Q: A histidine on a loop of the target, a tail fiber assembly protein, faces both helices of a 69-residue minibinder. What lies behind the predictions for this pair?

Target: MTKHKVFRNFTMYHPEVTEENENIVNAGAIFLKDEEGRDWYNLAKEFAIKYEGATFLQVDKNGVVIAAHTDPTMFHPVGCDMVVTYDPPFNIFETVGEWLFDGKEFTLNAPMMKEIARERKEQALSIASTKVSVLRDTVDSGNATDEEKELFAKWRDYRIAVNRLDINLGSAMVVPPMPE

Starting binder: QPITLYRIRKAMISVRRILGAAANEFMDVLEDDDDNIEEAAEEYKEIREFAEEMLEALEELYDALEERQ

This is the structural model for those sequences.
């Protein structure tokens, strides 16, 4: 059972002129067909009728999902595949660009999302280390107020929490709010 | 840097959304109003050409940054 229907490699073409399409061709309209010769305008009309309630996805040559919509006429899929599915990736309309499709299944682009998470963690650690260093100097002076000592403890605890963050969570990694 | 490459990819996705909206408007003309097809085709072509130029430039930038890694 195929979960996802795939229409591959849309390219521009010049259709044979017919009585039905003469005005469109003469107007200079852009025509696309998939690798099986199926015209995109015809497919989009068919999708609207046959696949009511489906999600339509545009996938680039690298397998990245680069567009998603429930209206099949919202695409210009040149150089891309079109995918019809009732089982799209989680939260796809908020996560376009984050998914890879291999022709059968979707997987999160984990390496890129992991590196973004790493950079967020490293930035938070850098800030925390600066704050801890300055506050430690104040405490070590022997003249720190109770408020300064409390802030030092809060920033030290924040740094510990940030250091424990798991970058493998990618976009799900939550950096805690900075101490005030 | 990976976050820079991701931001370029997100920009390309935004451009493709604009192109998708233009495709949608053209498809509406094809279905509803044959009298305006020539004007609609020209408008779609202009948006497509602009979007393709932007996508080409963003893709070249993406590739150049990726190659330095």
């Amino acid at each position: 059972m195929t979960k996802h229907k795939v229409f591959r490699n849309f390219t521009m073409y010049h259709p044979e002129v017919t009585e039905e399409n003469e005005n469109i061709v003469n107007a200079g309209a852009i025509f696309l067909k998939d690798e099986e010769g199926r015209d995109w305008y015809n497919l989009a009309k068919e999708f609207a009728i046959k696949y009511e309630g489906a999600t339509f996805l545009q996938v680039d040559k690298n397998g990245v999902v680069i567009a998603a919509h429930t209206d099949p006429t919202m695409f210009h899929p040149v150089g891309c595949d079109m995918v019809v599915t009732y089982d799209p990736p989680f939260n796809i309309f908020e996560t376009v660009g984050e998914w890879l499709f291999d022709g059968k299944e979707f997987t999160l682009n984990a390496p890129m999302m992991k590196e973004i998470a790493r950079e967020r963690k490293e930035q938070a650690l850098s800030i925390a280390s600066t704050k801890v260093s300055v506050l430690r100097d104040t405490v070590d002076s022997g003249n720190a107020t109770d408020e300064e000592k409390e802030l030092f403890a809060k920033w030290r605890d924040y740094r510990i929490a940030v250091n424990r963050l798991d970058i493998n969570l990618g976009s799900a990694m939550v950096v805690p709010p900075m101490p005030e | 840097q990976p976050i820079t490459l991701y931001r370029i990819r997100k920009a390309m996705i935004s451009v493709r959304r604009i192109l998708g909206a233009a495709a949608n408007e053209f498809m509406d003309v094809l279905e509803d109003d044959d009298d305006n097809i020539e004007e609609a085709a020209e408008e779609y072509k202009e948006i497509r050409e602009f979007a393709e130029e932007m996508l080409e430039a963003l893709e070249e930038l993406y590739d150049a940054l990726e190659e330095r890694q």

A: Every structure and outcome here is computed, and only experiments could confirm them. That histidine is the target's His76. The binder's first helix runs past the target's Met112, Ile66, Thr73 and Tyr41, while its second passes Ala27 and Ile30. Each trial mutates the reference, the best binder so far.

Q: What do Arg9→Lys, Ala21→Phe and Met27→Glu do?

A: They come out far behind in the prediction, with a changed pose. Met27 rests on the target's Tyr41 and Thr73, whereas Glu27 meets its Ile24 and pairs with Lys45. Lys9 finds the target's Asp60, and Phe21 its Met74. The new salt bridges apparently cannot replace the original fit.

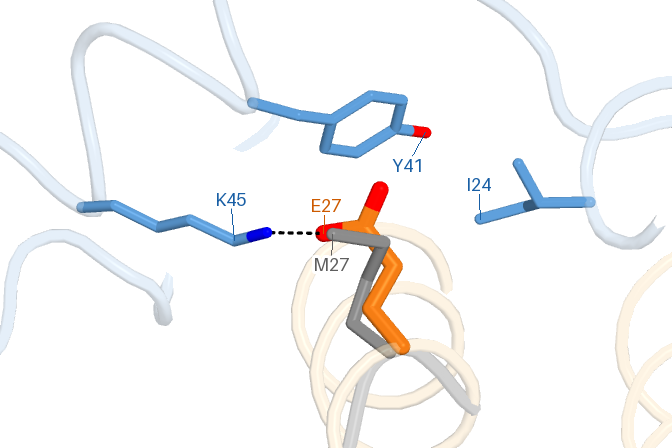
Met27→Glu near the target's Ile24, Tyr41 and Lys45, with the old binder overlaid on the new pose, the old side chain gray, the new orange and target residues blue. In every panel, a dashed line is a polar contact in that particular model; a bond that most other predictions lack is treated as absent in the text.

Q: And Ile3→Met, Lys10→Ala and Met27→Gln?

A: Predicted affinity decreases, and the pose again differs. Met3 extends Ile3's contact with the target's Glu119 to Met112, Glu115 and Ile116, while position 10 stays unengaged. Gln27 keeps the target's Tyr41 but trades Thr73 for Ile24 and a hydrogen bond to Lys45. Polar side chains may suit position 27 poorly.

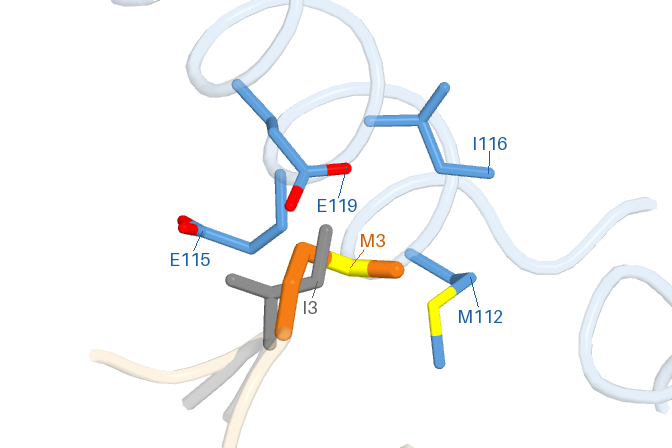
Ile3→Met beside the target's Met112, Glu115, Ile116 and Glu119, with the old binder overlaid on the new pose.

Q: How about Gly20→Ala, Glu38→Arg and Glu59→Pro?

A: The variant is far less likely to bind, by the model, and has no reliable placement. Gly20 lies close to the target's Thr73, Met74 and Phe75, where even a methyl group might crowd. Glu38 touches the target's Ala27. Glu59 has no steady partner, but proline there could disrupt the second helix.

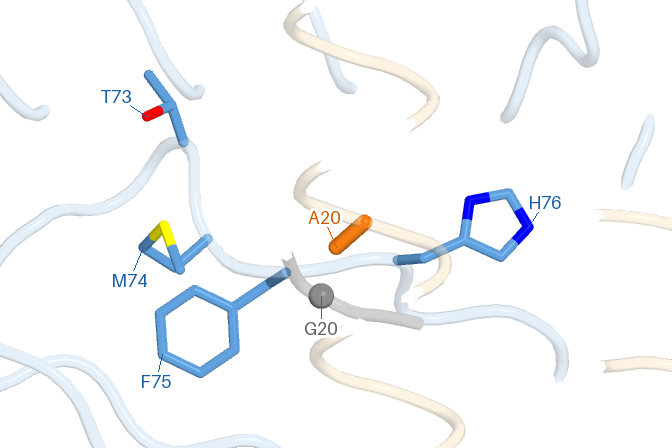
Gly20→Ala by the target's Thr73, Met74, Phe75 and His76.

Q: What follows from Tyr6→Arg, Ala21→Leu and Phe26→Leu?

A: Predicted affinity falls sharply, leaving the pose uncertain. In the reference, Tyr6 hydrogen-bonds to the target's Glu98 and lies on Met112 and Ile116, while Ala21 only grazes Met74. Phe26 covers the target's Ala29 and Tyr41, which a smaller leucine may do less well.

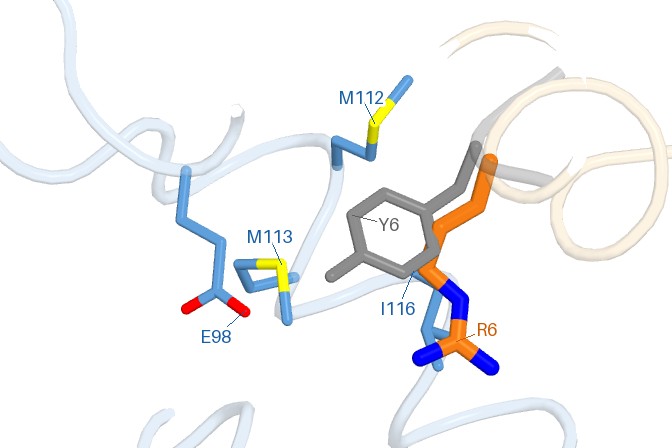
Tyr6→Arg overlaid on the earlier pose, near the target's Glu98, Met112, Met113 and Ile116.

Q: Where do Arg16→His, Leu30→Tyr and Glu52→Trp land?

A: They score far below the reference, without a dependable pose. Arg16 had lain against the target's Ile66, and Leu30 against its Ile24 and Tyr41, while Glu52 had no steady contact. Tyrosine may be too bulky for the leucine's place, though any of these rings could be responsible.

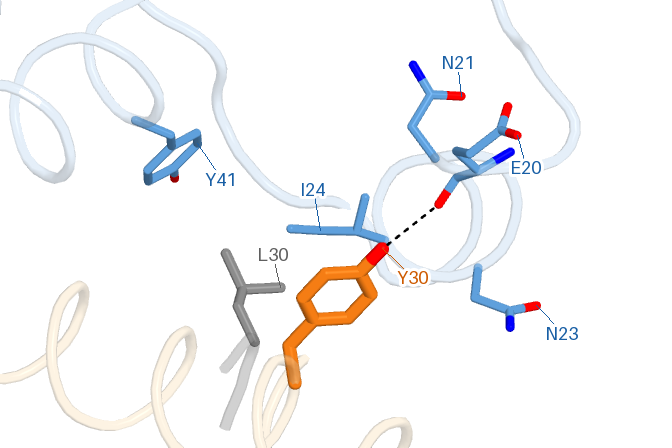
Leu30→Tyr among the target's Glu20, Asn21, Asn23, Ile24 and Tyr41.

Q: What about Leu5→Pro, Arg9→Phe and Met27→Phe?

A: This set is predicted to boost binding and becomes the reference. Phe27 retains methionine's contacts with the target's Tyr41 and Thr73 and adds Trp40 and Ala44. Phe9 settles on the target's Gly97 and Met112, which arginine only brushed, and Pro5 reaches Glu115, where leucine had no partner. Fuller nonpolar packing probably helps, but the credit is shared.

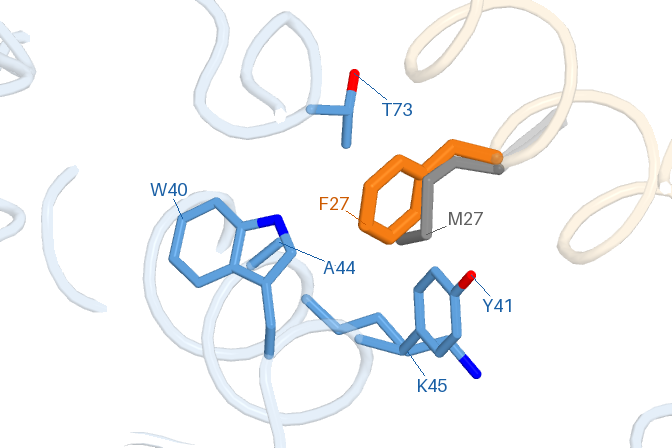
Met27→Phe among the target's Trp40, Tyr41, Ala44, Lys45 and Thr73.

Q: What happens with Arg7→Ser, Ala21→Glu and Ala23→Ser?

A: The prediction is about level, so the reference stays. Ser23 hydrogen-bonds to the backbone of the target's Thr73 and Phe75, which alanine merely skims, and Glu21 leans on Met74. Ser7, however, gives up arginine's salt bridge to the target's Glu119. Gain and loss may cancel.

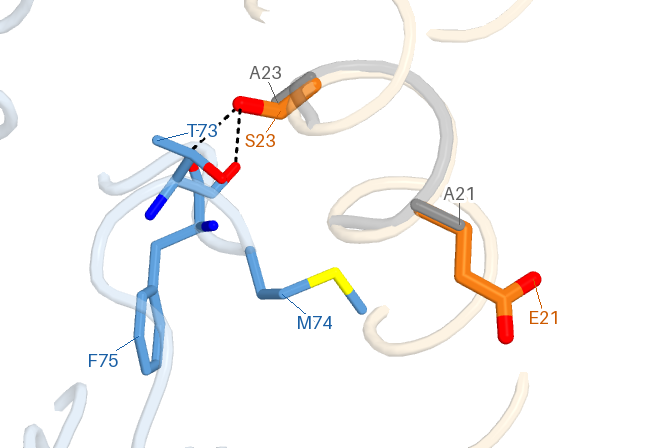
Ala23→Ser and Ala21→Glu beside the target's Thr73, Met74 and Phe75.

Q: And Phe27→His, Asp33→Phe and Ala41→Thr?

A: Together they are predicted to diminish binding greatly, and no trustworthy pose emerges. Histidine puts a polar ring where Phe27 meets the target's Trp40, Tyr41 and Ala44. Threonine may crowd Ala41's fit against the target's Ala27 and Ala29. The binder's loop residue Asp33 had only slight contact with the target's Asn23.

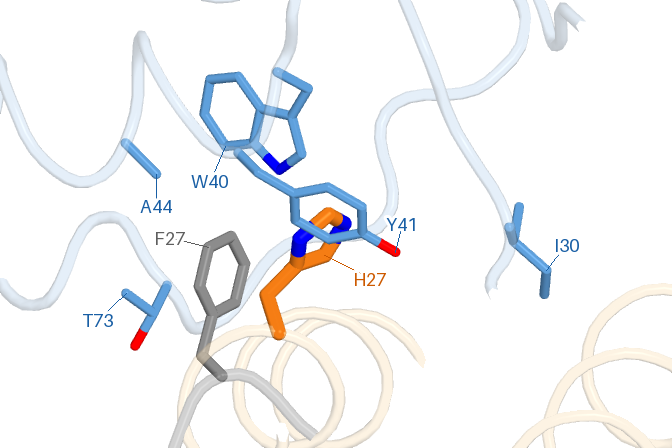
Phe27→His overlaid on the earlier pose, among the target's Ile30, Trp40, Tyr41, Ala44 and Thr73.

Q: How do Ile13→Met, Arg16→Gln and Arg48→Leu compare?

A: They score about even and are not kept. Met13 adds the target's Gly97 to isoleucine's contact with Val96. Gln16 keeps the target's Ile66 and hydrogen-bonds to Gln58. Leu48 lies on the target's Ile30 and His76 as arginine does, suggesting that neither arginine's charge is essential.

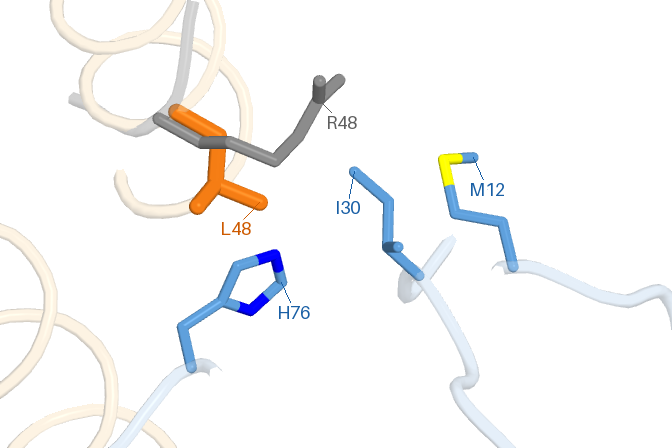
Arg48→Leu near the target's Met12, Ile30 and His76.

Q: What comes of Leu19→Phe, Phe27→Leu and Glu31→Gln?

A: Predicted affinity decreases steeply, with no credible pose. Leu19 had nestled against the target's His76, where phenylalanine may not fit, and leucine may fill Phe27's space by the target's Trp40 and Tyr41 poorly. Glu31 had hardly reached the target's Lys45, making it a weaker suspect.

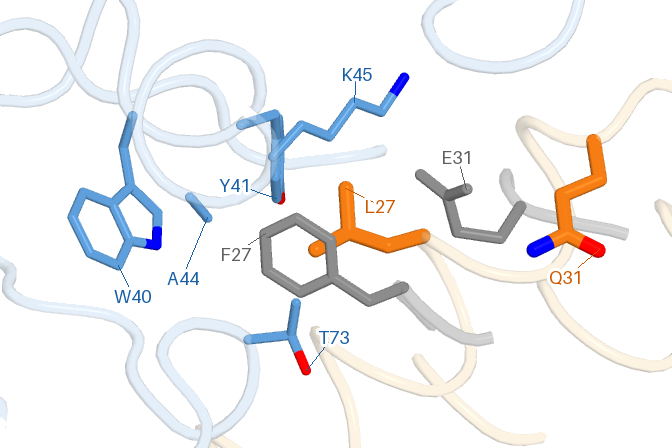
Phe27→Leu and Glu31→Gln near the target's Trp40, Tyr41, Ala44, Lys45 and Thr73.

Q: What of Thr4→Ser, Ala23→Tyr and Ala41→Leu?

A: The variant comes out behind in the prediction. Tyr23 reaches the target's Trp40, Phe75 and His76, Leu41 adds Gly28 to alanine's contacts, and Ser4 loses a faint touch on Glu119. Meanwhile the binder's Leu19 leaves His76, and its Asn24 loses hydrogen bonds to the target's Asp71 and the Thr73 backbone. The added bulk seems to push existing contacts apart.

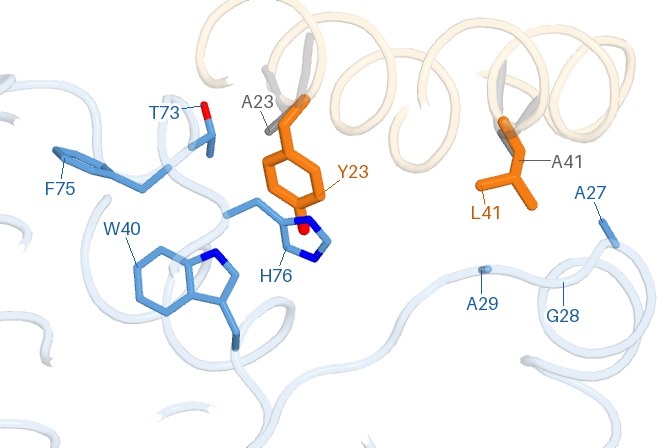
Ala41→Leu and Ala23→Tyr by the target's Ala27, Gly28, Ala29, Trp40, Thr73, Phe75 and His76.

Q: And Ala23→Ser with Lys45→Asn and Glu52→Met?

A: Predicted affinity increases, making this the new reference. Ser23 again bonds to the backbone of the target's Thr73 and Phe75. Asn45 bonds to the backbone of its Gly28, where lysine only grazed Ile30. Met52 lies on the target's Val78, replacing glutamate's marginal contact with His76. Since Ser23 also appeared in a level trial, the benefit may depend on its companions.

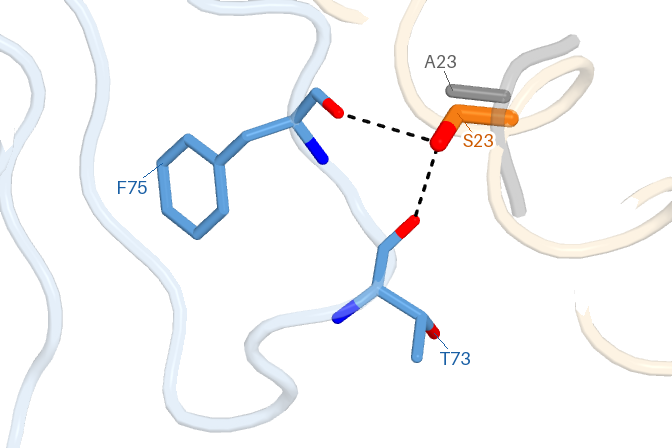
Ala23→Ser beside the target's Thr73 and Phe75.

Q: What do Asp35→Glu, Glu38→Lys and Glu46→Lys change?

A: Predicted affinity barely moves, and the reference stands. Binder positions 35 and 46 have no steady partners before or after, and Lys38 touches the target's Ala27 as glutamate does. Charge seems to matter little at these positions.

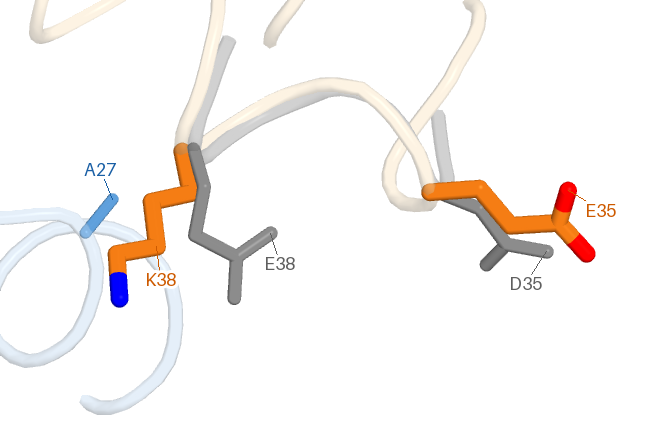
Glu38→Lys and Asp35→Glu, with the target's Ala27.

Q: How do Phe9→Ile, Arg16→Phe and Phe27→Ile fare?

A: This binder is less likely to bind, by the model. Phe9 spans the target's Val64, Ile66, Gly97 and Met112, but Ile9 keeps only Met112. Ile27 loses the target's Ala44. Phe16 adds the target's Gln58 and Cys80 to Ile66, apparently without compensating for the isoleucines' shorter reach.

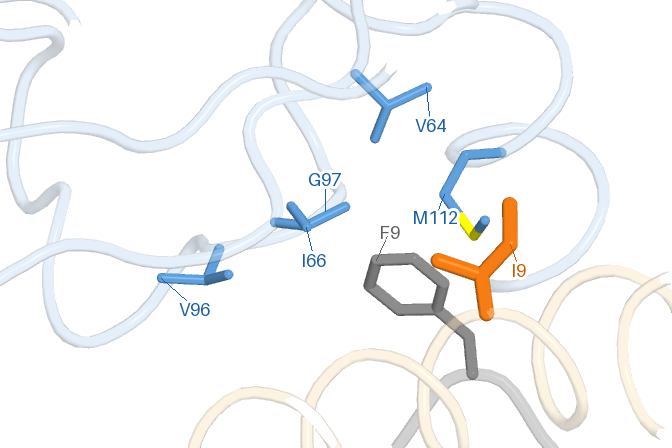
Phe9→Ile near the target's Val64, Ile66, Val96, Gly97 and Met112.

Q: What about Tyr6→Arg, Tyr44→Phe and Arg48→Phe?

A: They finish level in the prediction and are not adopted. Arg6 keeps tyrosine's packing on the target's Met112, Glu115, Ile116 and Glu119, adding a salt bridge to Glu119. Phe44 and Phe48 lie against the target's His76 but lose their predecessors' hydrogen bonds to it, and Phe48 adds Met12 and Val78. Arg6 is tolerated here, so its companions may explain the earlier loss.

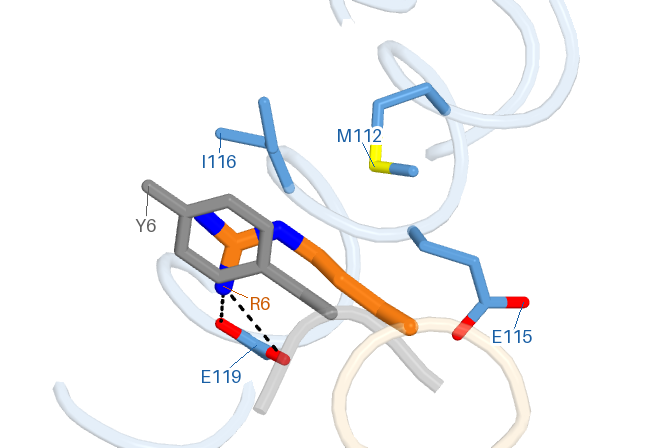
Tyr6→Arg against the target's Met112, Glu115, Ile116 and Glu119.

Q: And Ala21→Lys, Asp33→Gln and Gln69→Phe?

A: The variant scores alongside the reference, which remains. Lys21 only skims the target's Met74, like alanine, and position 33 has no steady partner either way. Phe69 rests on the target's Arg118 and bonds to it through the backbone, in place of glutamine's hydrogen bond, seemingly an even exchange.

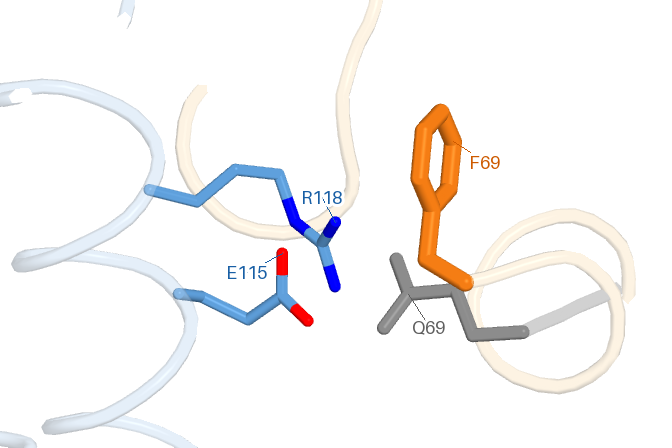
Gln69→Phe near the target's Glu115 and Arg118.

Q: What results from Thr4→Ala, Leu19→Ser and Met52→Val?

A: They fall far behind in the prediction, and the binder cannot be placed with confidence. Thr4 had only brushed the target's Glu119 and Glu122. The likelier causes are Ser19 and Val52, which shorten the nonpolar side chains that cover the target's His76 and Val78.

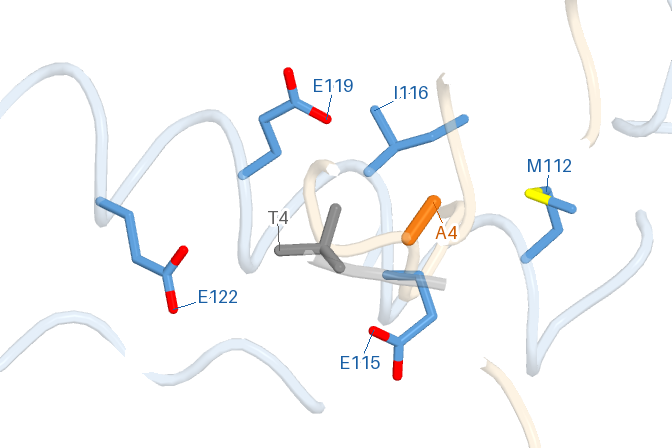
Thr4→Ala overlaid on the earlier pose, near the target's Met112, Glu115, Ile116, Glu119 and Glu122.

Q: How about Arg17→Gly, Phe27→Met and Tyr44→His?

A: Predicted binding is roughly unchanged, so these are not kept. Met27 holds phenylalanine's contacts with the target's Tyr41, Ala44 and Thr73, and touches Trp40. His44 loses tyrosine's hydrogen bond to the target's His76, and Gly17 drops a slight contact with Phe93. Methionine's flexibility may let it fill the space much as the ring does.

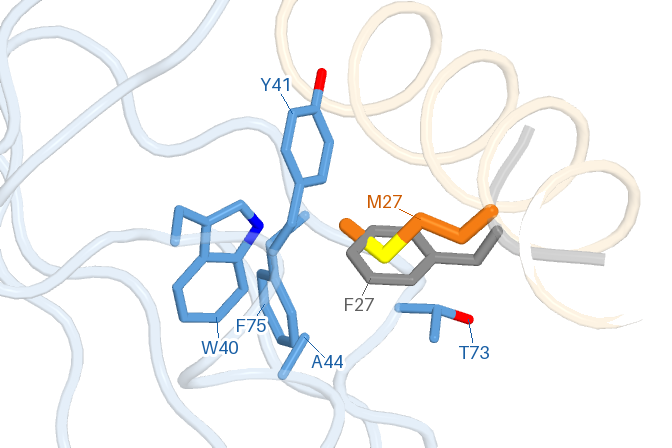
Phe27→Met among the target's Trp40, Tyr41, Ala44, Thr73 and Phe75.

Q: Which design is best overall?

A: The one carrying Leu5→Pro, Arg9→Phe, Met27→Phe, Ala23→Ser, Lys45→Asn and Glu52→Met. It comes out far ahead of the start in the prediction, with a confidently modelled interface.

Final binder: QPITPYRIFKAMISVRRILGAASNEFFDVLEDDDDNIEEAAEEYNEIREFAMEMLEALEELYDALEERQ

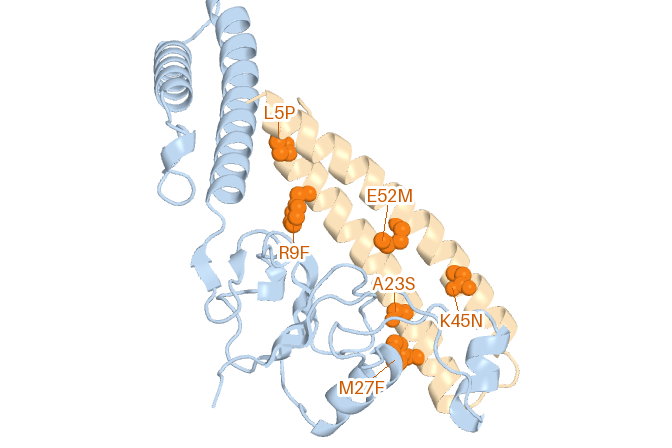
The final complex, with the target pale blue, the binder pale orange and side chains that differ from the start as orange spheres.

Q: So what does this target want from a binder?

A: Mutations came in groups, so individual preferences are inferences. The predictions favor phenylalanine or methionine at binder position 27, against the target's Tyr41, Ala44 and Thr73, flanked by the binder's Phe26 and Leu30. They also favor Phe9 across the target's Val64, Ile66, Gly97 and Met112, Leu19 on its His76, and Met52 on its Val78.

The favored polar side chains are short: Ser23 and Asn45 bond to the target's backbone, and Asn24 to its Asp71 and Thr73. Binder positions 6, 44 and 48 accept alternatives, and charge seems flexible at 35, 38 and 46.

The predictions argue against polar residues, leucine or isoleucine at position 27, shorter side chains at 9, 19 and 52, proline inside the second helix, and extra bulk at 19, 20, 30 and 41. At 23, they favor a small residue over a large ring.